# Reshaping a minibinder against Transgelin-3

The starting design is an 88-residue helical minibinder that lies against a helix and the neighbouring loop of Transgelin-3 from scallops (Pectinidae).

Target sequence, possibly a single domain: MSTRATKSGAAWSNEKKMEENYDREDAQGTPKHIINWINSVMSGEKDYVECKDTDWKSLCTFLRDGVILCKFINILLAKEEKPKVLFSKKCANSFAAMTNIENFNKGCETYGLAKEFSFQSGDLWELRKGPFYNVINCLHSLGFTANSKSYIPAYAGEITKYADRD

Starting design: SEDARRYRRIINVLRAMRRALRRQAGRGNEPARRLLPRVERLLQMARQRADLEDLLRRVFEVQDEFIEIMEAAGGEDLEEFAQSDFFQ

Co-folded model of the target and the binder:
């Protein structure tokens, strides 16, 4: 079996393809594994409130201003004795949020994540399902990177399974 | 360039803070009047393309103080600032 490109692919938006990729990861439980991992890493942090919902919009909203992501990557970086990223804890505006998100991606690169897994700040800030796949893909790959460094708590996500090709 | 866009965003956020601080200083707010020279210095540094990471650190420090000043003054200027869009 093989997956074929659609015959009218030119009429199909890239965003629709990203939404399908998100749904594939969701069917495998990837967003649940990601938030469970973030909650576990962040459980010792003062004032941390867990995200318990796993739908894409709840997750996107939870991460939106980049504060949690920056705190999260800084915990990973500290274990590796690498420099922490700068971020705005108060996040009073979109400038602070966009800067936090950009600095999170720089932190991922410093941690050892391959650059092709980084995402644009708008992929998170704009609250759109398709672009949010790029964020999930980044965090999924970060989880495996952390596992390769024997980080505890371990990321429990599964390697992405693609449908057999027709 | 990406760096040029980042400096523009910094300049825009500093100008917004300066505008609000000038209003409060004109109303006799001494903490606002004292913060203004630091904002002007950061604007100068941004226009001169000072090291971006050091500049951002200083901008966030000033922004934290700015937020405290605006909250103490009643929060109206803080709400205007928070609604500004610096994405572009």
């Amino acid at each position: 079996m093989s997956t074929r490109a659609t015959k009218s692919g030119a009429a199909w938006s890239n965003e629709k393809k990203m939404e399908e990729n998100y749904d594939r990861e969701d069917a495998q439980g990837t967003p649940k594994h990601i938030i469970n991992w973030i909650n576990s890493v962040m459980s010792g942090e003062k004032d941390y409130v867990e995200c318990k919902d796993t739908d894409w919009k709840s997750l996107c909203t939870f991460l939106r201003d980049g504060v949690i992501l920056c705190k999260f990557i800084n915990i990973l970086l500290a274990k590796e004795e690498k420099p922490k990223v700068l971020f705005s804890k108060k996040c009073a505006n979109s400038f602070a949020a966009m800067t936090n998100i950009e600095n999170f991606n720089k932190g991922c690169e410093t941690y050892g994540l391959a650059k092709e897994f980084s995402f644009q700040s708008g992929d998170l800030w704009e609250l759109r399902k398709g672009p949010f796949y790029n964020v999930i893909n980044c965090l999924h790959s970060l989880g495996f990177t952390a596992n390769s460094k024997s980080y505890i708590p371990a990321y429990a996500g599964e390697i992405t399974k693609y449908a057999d090709r027709d | 360039s990406e760096d040029a866009r980042r400096y523009r965003r910094i300049i825009n956020v500093l100008r917004a803070m300066r505008r609000a601080l000038r209003r409060q200083a004109g109303r006799g707010n001494e903490p606002a009047r004292r913060l203004l020279p630091r904002v002007e210095r950061l604007l100068q540094m941004a226009r001169q393309r000072a090291d971006l990471e050091d500049l951002l650190r200083r901008v966030f420090e000033v922004q934290d103080e700015f937020i405290e000043i605006m909250e103490a003054a009643g929060g109206e200027d803080l709400e205007e600032f928070a609604q500004s869009d610096f994405f572009q």

All structures and binding outcomes here are computed predictions, and none is measured in an assay.

Binder helices 1 and 3 gather around target Phe95, while binder Arg6 and Arg9 form salt bridges with target Glu102. Helix 3 also covers the target loop from Leu86 to Ala92. Helix 4 and the binder's tail reach target Asn93, Ser94 and Met98. Each candidate is compared with the parent sequence, meaning the best design so far.

## Arg57Ser/Phe86Asn

Introduced into this binder, Arg57Ser/Phe86Asn is a predicted setback for binding. Binder Arg57 rests on target Leu86, which serine hardly reaches. Binder Asn86 still meets target Phe95 but loses the packing on Asn93 and the backbone hydrogen bond to Ser94. The binder's Arg6 salt bridge also goes, and either substitution could be responsible.

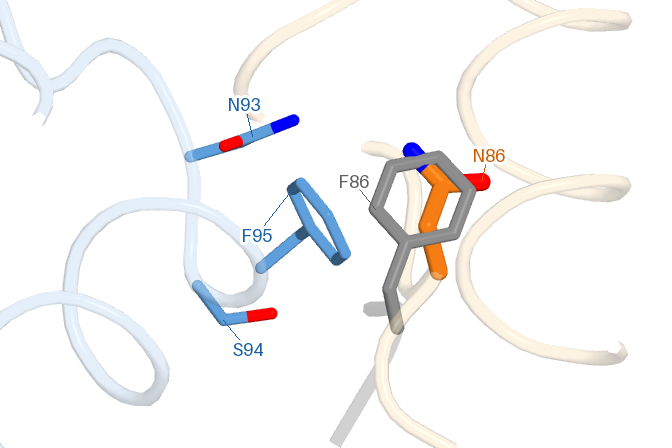
Phe86Asn, with the old side chain gray, the new one orange, and target Asn93, Ser94 and Phe95 blue. In every panel, a dashed line is a polar contact in that particular model; the description keeps to bonds found in a majority of the models.

## Phe60Ile/Asp64Trp

Basically, Phe60Ile/Asp64Trp pushes predicted binding sharply downward. In the parent sequence, Phe60 spans target Leu86, Phe87, Ser88, Phe95 and Thr99, and binder Asp64 lies against target Lys90. The candidate cannot be placed reliably, so I can only suspect that it misses the broad ring, the acid beside the lysine, or both.

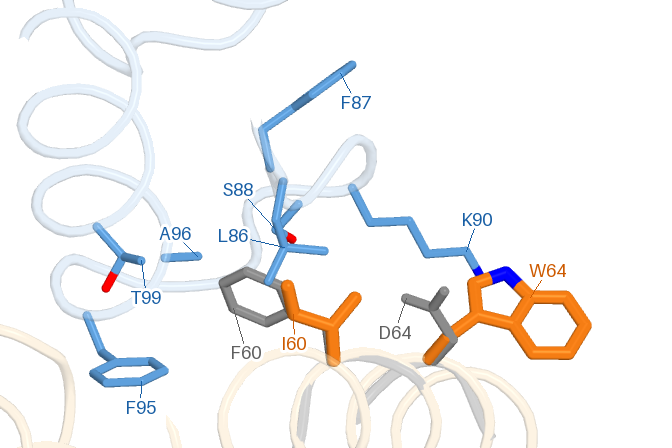
Phe60Ile/Asp64Trp laid onto the earlier pose, near target Leu86, Lys90 and Phe95.

## Phe81Val/Phe87Tyr

The binder with Phe81Val/Phe87Tyr is expected to bind far less avidly than the parent sequence. The original rings touch target Asn93 and Met98 respectively. Valine shortens one side chain and tyrosine adds a hydroxyl to the other, but no dependable arrangement emerges to show which matters.

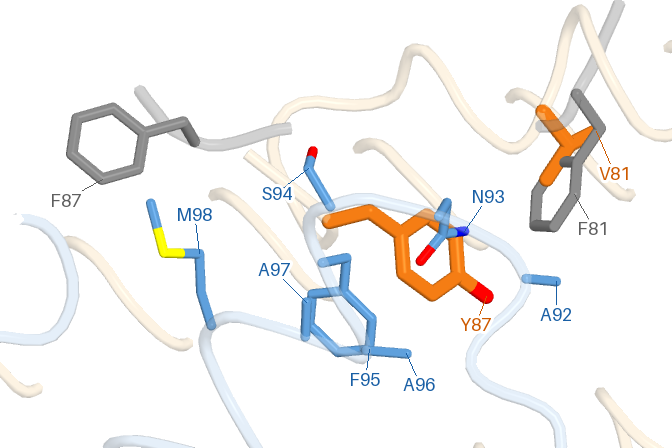
Phe81Val/Phe87Tyr overlaid on the earlier pose, along target Ala92 to Met98.

## Ala82Glu

The predicted binding outlook for Ala82Glu is likely neutral. Binder Ala82 grazes target Ala92 and Asn93, and the longer glutamate settles against Ala92. That contact apparently adds little, and the parent sequence stays.

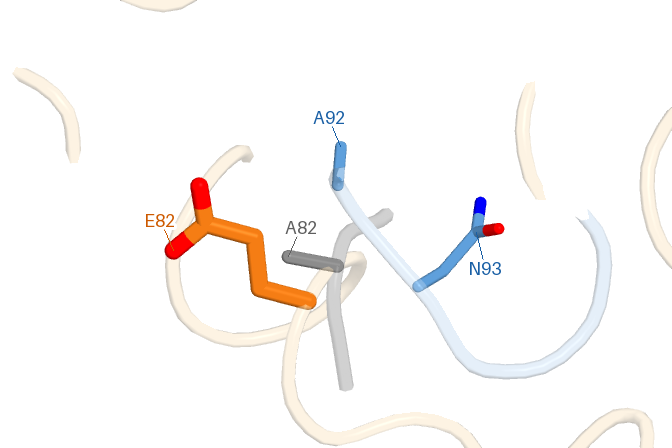
Ala82Glu beside target Ala92 and Asn93.

## Leu56Phe

Following Leu56Phe, computed affinity decreases relative to the parent sequence. Binder Leu56 fits against target Phe95 and Thr99. A rigid ring may be too bulky there, though the candidate's placement is too uncertain to tell.

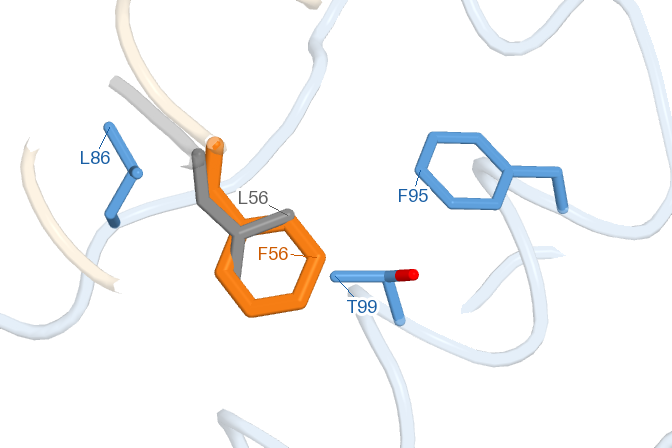
Leu56Phe with target Leu86, Phe95 and Thr99.

## Arg6Glu

Arg6Glu weakens predicted binding. Binder Arg6 pairs with target Glu102 but also sits near the positive Lys106. The candidate has no trustworthy pose; plausibly, facing target Glu102 with another acid costs more than relieving the lysine's repulsion gains.

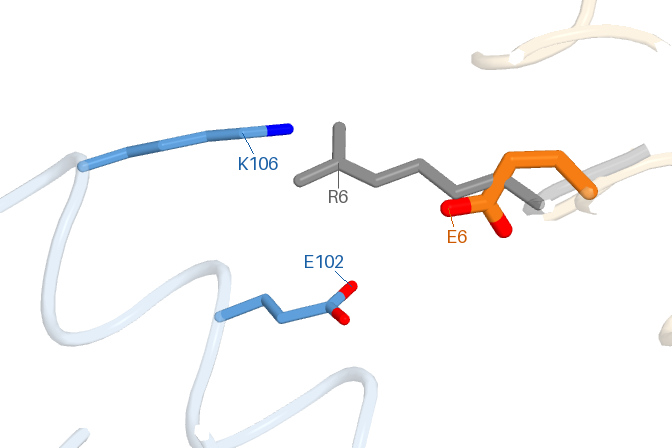
Arg6Glu near target Glu102 and Lys106.

## Arg9Glu

In this binder, Arg9Glu is a roughly neutral change for modelled binding. Glutamate keeps the arginine's packing on target Phe95, but binder positions 6 and 9 both lose their salt bridges, and some packing slips. New contacts may compensate, including a hydrogen bond from binder Gln63 to target Ser88. The substitution is not kept.

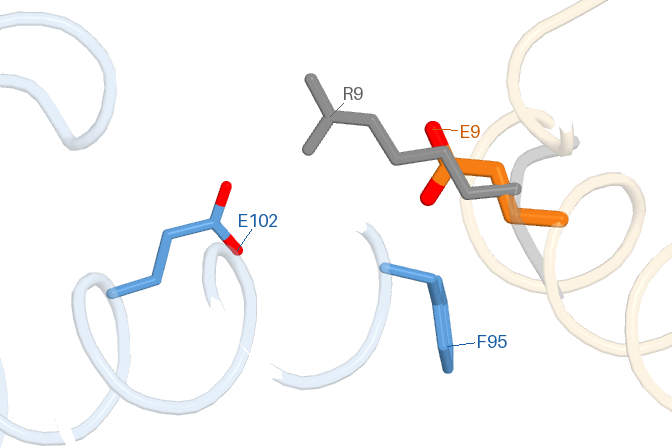
Arg9Glu with target Phe95 and Glu102.

## Leu56Arg/Ile67Leu

Leu56Arg/Ile67Leu drives predicted binding steeply downward. Arginine brings a charge to where binder Leu56 meets target Phe95 and Thr99, while leucine alters the branching that binder Ile67 presents to target Lys90 and Ala92. I suspect the charge, but the substitutions come together and yield no reliable pose.

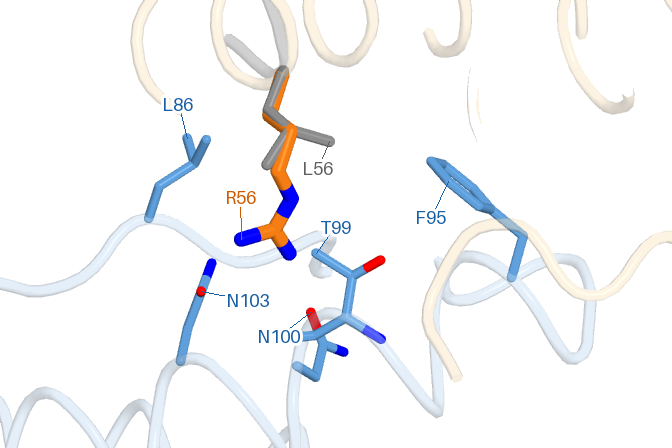
Leu56Arg laid onto the earlier pose, near target Phe95, Thr99 and Asn103.

## Val13Asn

With Val13Asn, the binder is predicted to hold the target far more avidly than the parent sequence does. Binder Val13 simply leans on target Phe95. Asparagine preserves that contact and adds a hydrogen bond to target Asn93, so a small polar side chain seems to suit this spot beside the ring.

Elsewhere, binder Phe60 gains target Ala96, binder Phe81 gains target Ala92, and binder Ser84 makes a backbone hydrogen bond to target Ser94, suggesting better seating overall. This candidate becomes the parent sequence.

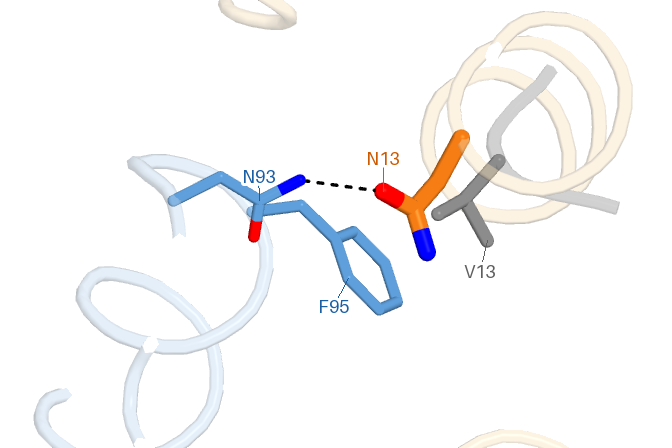
Val13Asn beside target Asn93 and Phe95.

## Ile10Tyr/Asn13Val

For Ile10Tyr/Asn13Val, the computed binding outlook is likely negative. Both positions still touch target Phe95, but valine gives up the hydrogen bond to target Asn93, and binder Arg6 loses its salt bridge. Contacts gained elsewhere evidently fall short. The reversion is the likelier cause, leaving tyrosine's own effect unknown.

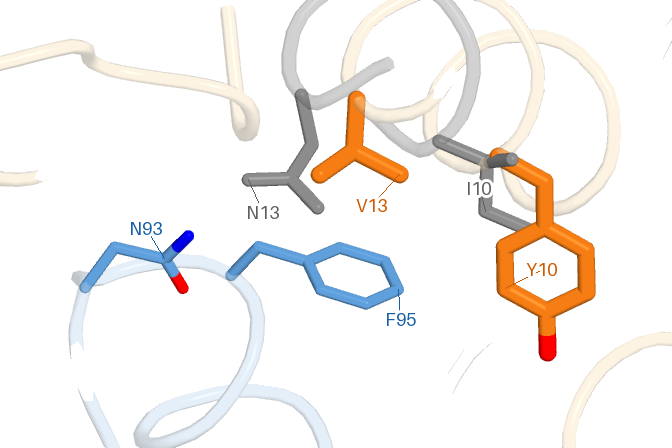
Ile10Tyr/Asn13Val with target Asn93 and Phe95.

## Ala82Glu/Phe87Ala

Predicted affinity following Ala82Glu/Phe87Ala increases over the parent sequence. Binder Glu82 again rests on target Ala92, and binder Ala87 still reaches target Met98, although binder Phe60 loses target Phe95. These contacts do not readily explain the gain. Ala82Glu alone is about neutral, which hints at the smaller tail residue, but that comparison uses an earlier parent sequence. Both substitutions carry forward.

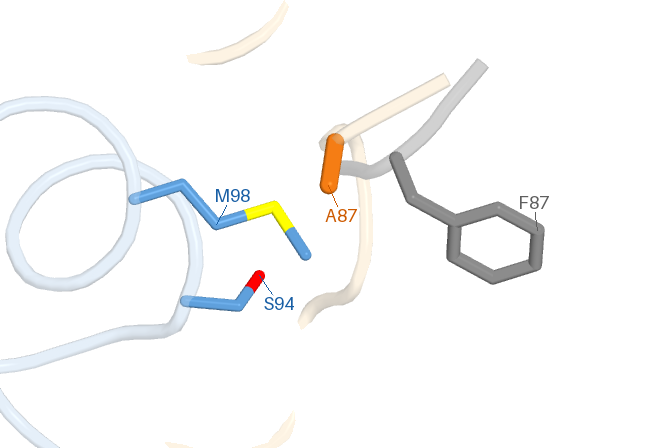
Phe87Ala near target Ser94 and Met98.

## Gln63Met

Gln63Met improves modelled binding. Binder Gln63 only brushes target Ala92, Asn93, Phe95 and Ala96, whereas methionine packs against the Phe95 ring. A flexible, nonpolar side chain of similar length probably suits that aromatic surface better than an amide. The substitution is kept.

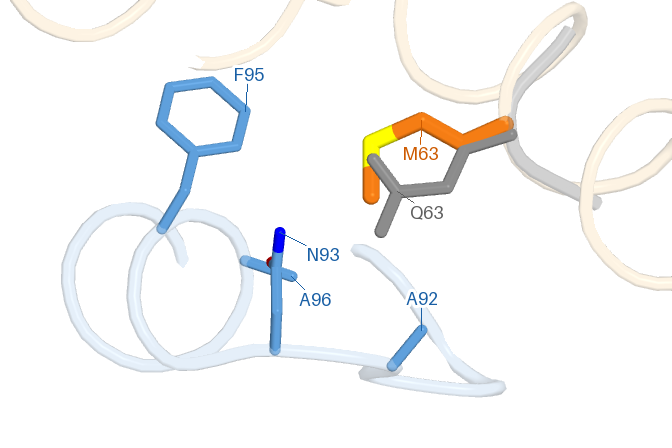
Gln63Met among target Ala92, Asn93, Phe95 and Ala96.

## Arg57Trp

Introduced here, Arg57Trp is a major setback for predicted binding. Tryptophan contacts target Leu86 as arginine does, and the losses appear elsewhere. Binder Arg6 loses a hydrogen bond to target Asn103, binder Arg9 its salt bridge, and binder Phe86 its contact with target Phe95. The bulky indole may shift the whole binder.

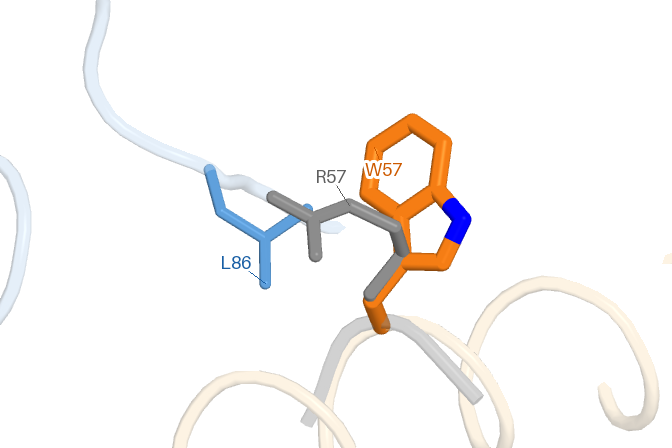
Arg57Trp beside target Leu86.

## Ile10Thr/Ser84Ala

In short, Ile10Thr/Ser84Ala pushes computed binding upward. Threonine retains the isoleucine's contact with target Phe95. Binder Ala84 makes a backbone hydrogen bond to target Ser94, where the serine in this parent sequence has no lasting contact. Binder Leu56 also picks up target Phe95, while binder Arg5 loses a salt bridge to target Glu102. Alanine may steady the tail, but the credit cannot be divided. Both substitutions are kept.

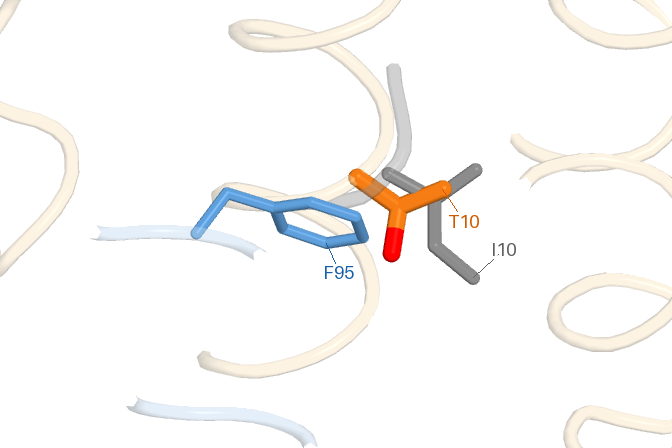
Ile10Thr beside target Phe95.

## Asn13His/Arg47Gln

The binder with Asn13His/Arg47Gln is expected to bind about as avidly as the parent sequence. Histidine, like asparagine, hydrogen-bonds to target Asn93 and touches Phe95, which supports the idea that this bond matters. Binder position 47, on helix 2, has no persistent target contact either way. Neither substitution is adopted.

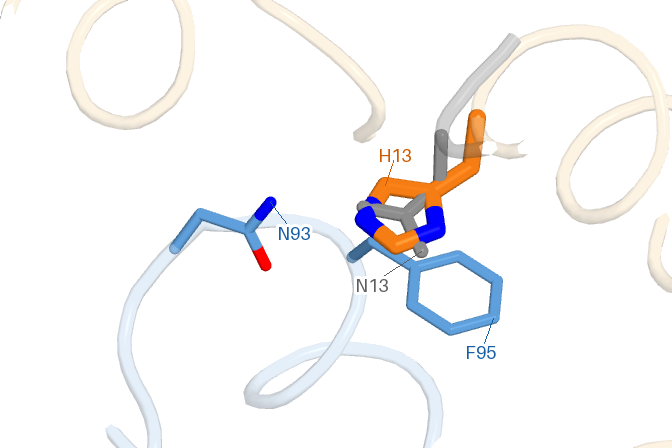
Asn13His with target Asn93 and Phe95.

## Asn13Val/Ala87Phe

The predicted outlook for Asn13Val/Ala87Phe is strongly negative. Binder Ala87 by now only skims the target, while phenylalanine spreads over target Met98, Ser121, Gly122, Trp125 and Glu126. Valine, however, again forfeits the hydrogen bond to target Asn93. Both reversions may contribute, and a larger contact surface is evidently no guarantee of improvement.

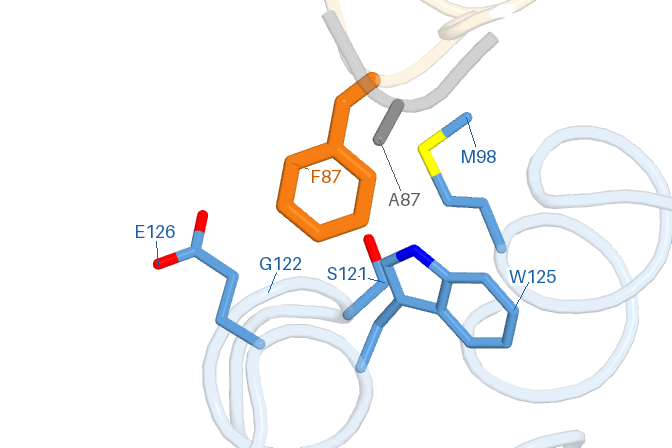
Ala87Phe with target Met98, Ser121, Gly122, Trp125 and Glu126.

## The resulting design

The best design carries Ile10Thr/Val13Asn/Gln63Met/Ala82Glu/Ser84Ala/Phe87Ala. Its interface is confidently modelled, and its predicted binding is far better than the starting design's.

Final sequence: SEDARRYRRTINNLRAMRRALRRQAGRGNEPARRLLPRVERLLQMARQRADLEDLLRRVFEVMDEFIEIMEAAGGEDLEEFEQADFAQ

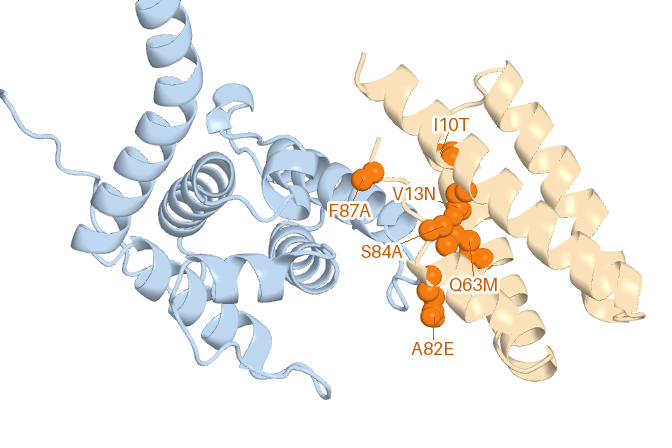
The final complex, with the target pale blue, the binder pale orange and side chains that differ from the start as orange spheres.

## What this target wants

The predictions favor surrounding target Phe95 with mostly nonpolar side chains, here binder Leu56, Val59, Met63 and Phe86, with threonine accepted at position 10. The clearest preference is at binder position 13, for a residue that touches the ring while hydrogen-bonding to target Asn93: asparagine, or apparently histidine.

Around that centre, they favor keeping the binder's aromatic Phe60 and Phe81, aliphatic Ile67 and long, flexible Arg57 against the target loop, though much of that evidence comes from paired substitutions. Target Glu102 is best met by a positive residue at binder position 6, while the charge at position 9 seems dispensable. The favored tail makes backbone hydrogen bonds from positions 84 and 86 to target Ser94 and has a small residue at 87.

In the binder, the predictions argue against valine at 13, an acid at 6, phenylalanine or probably arginine at 56, and tryptophan at 57.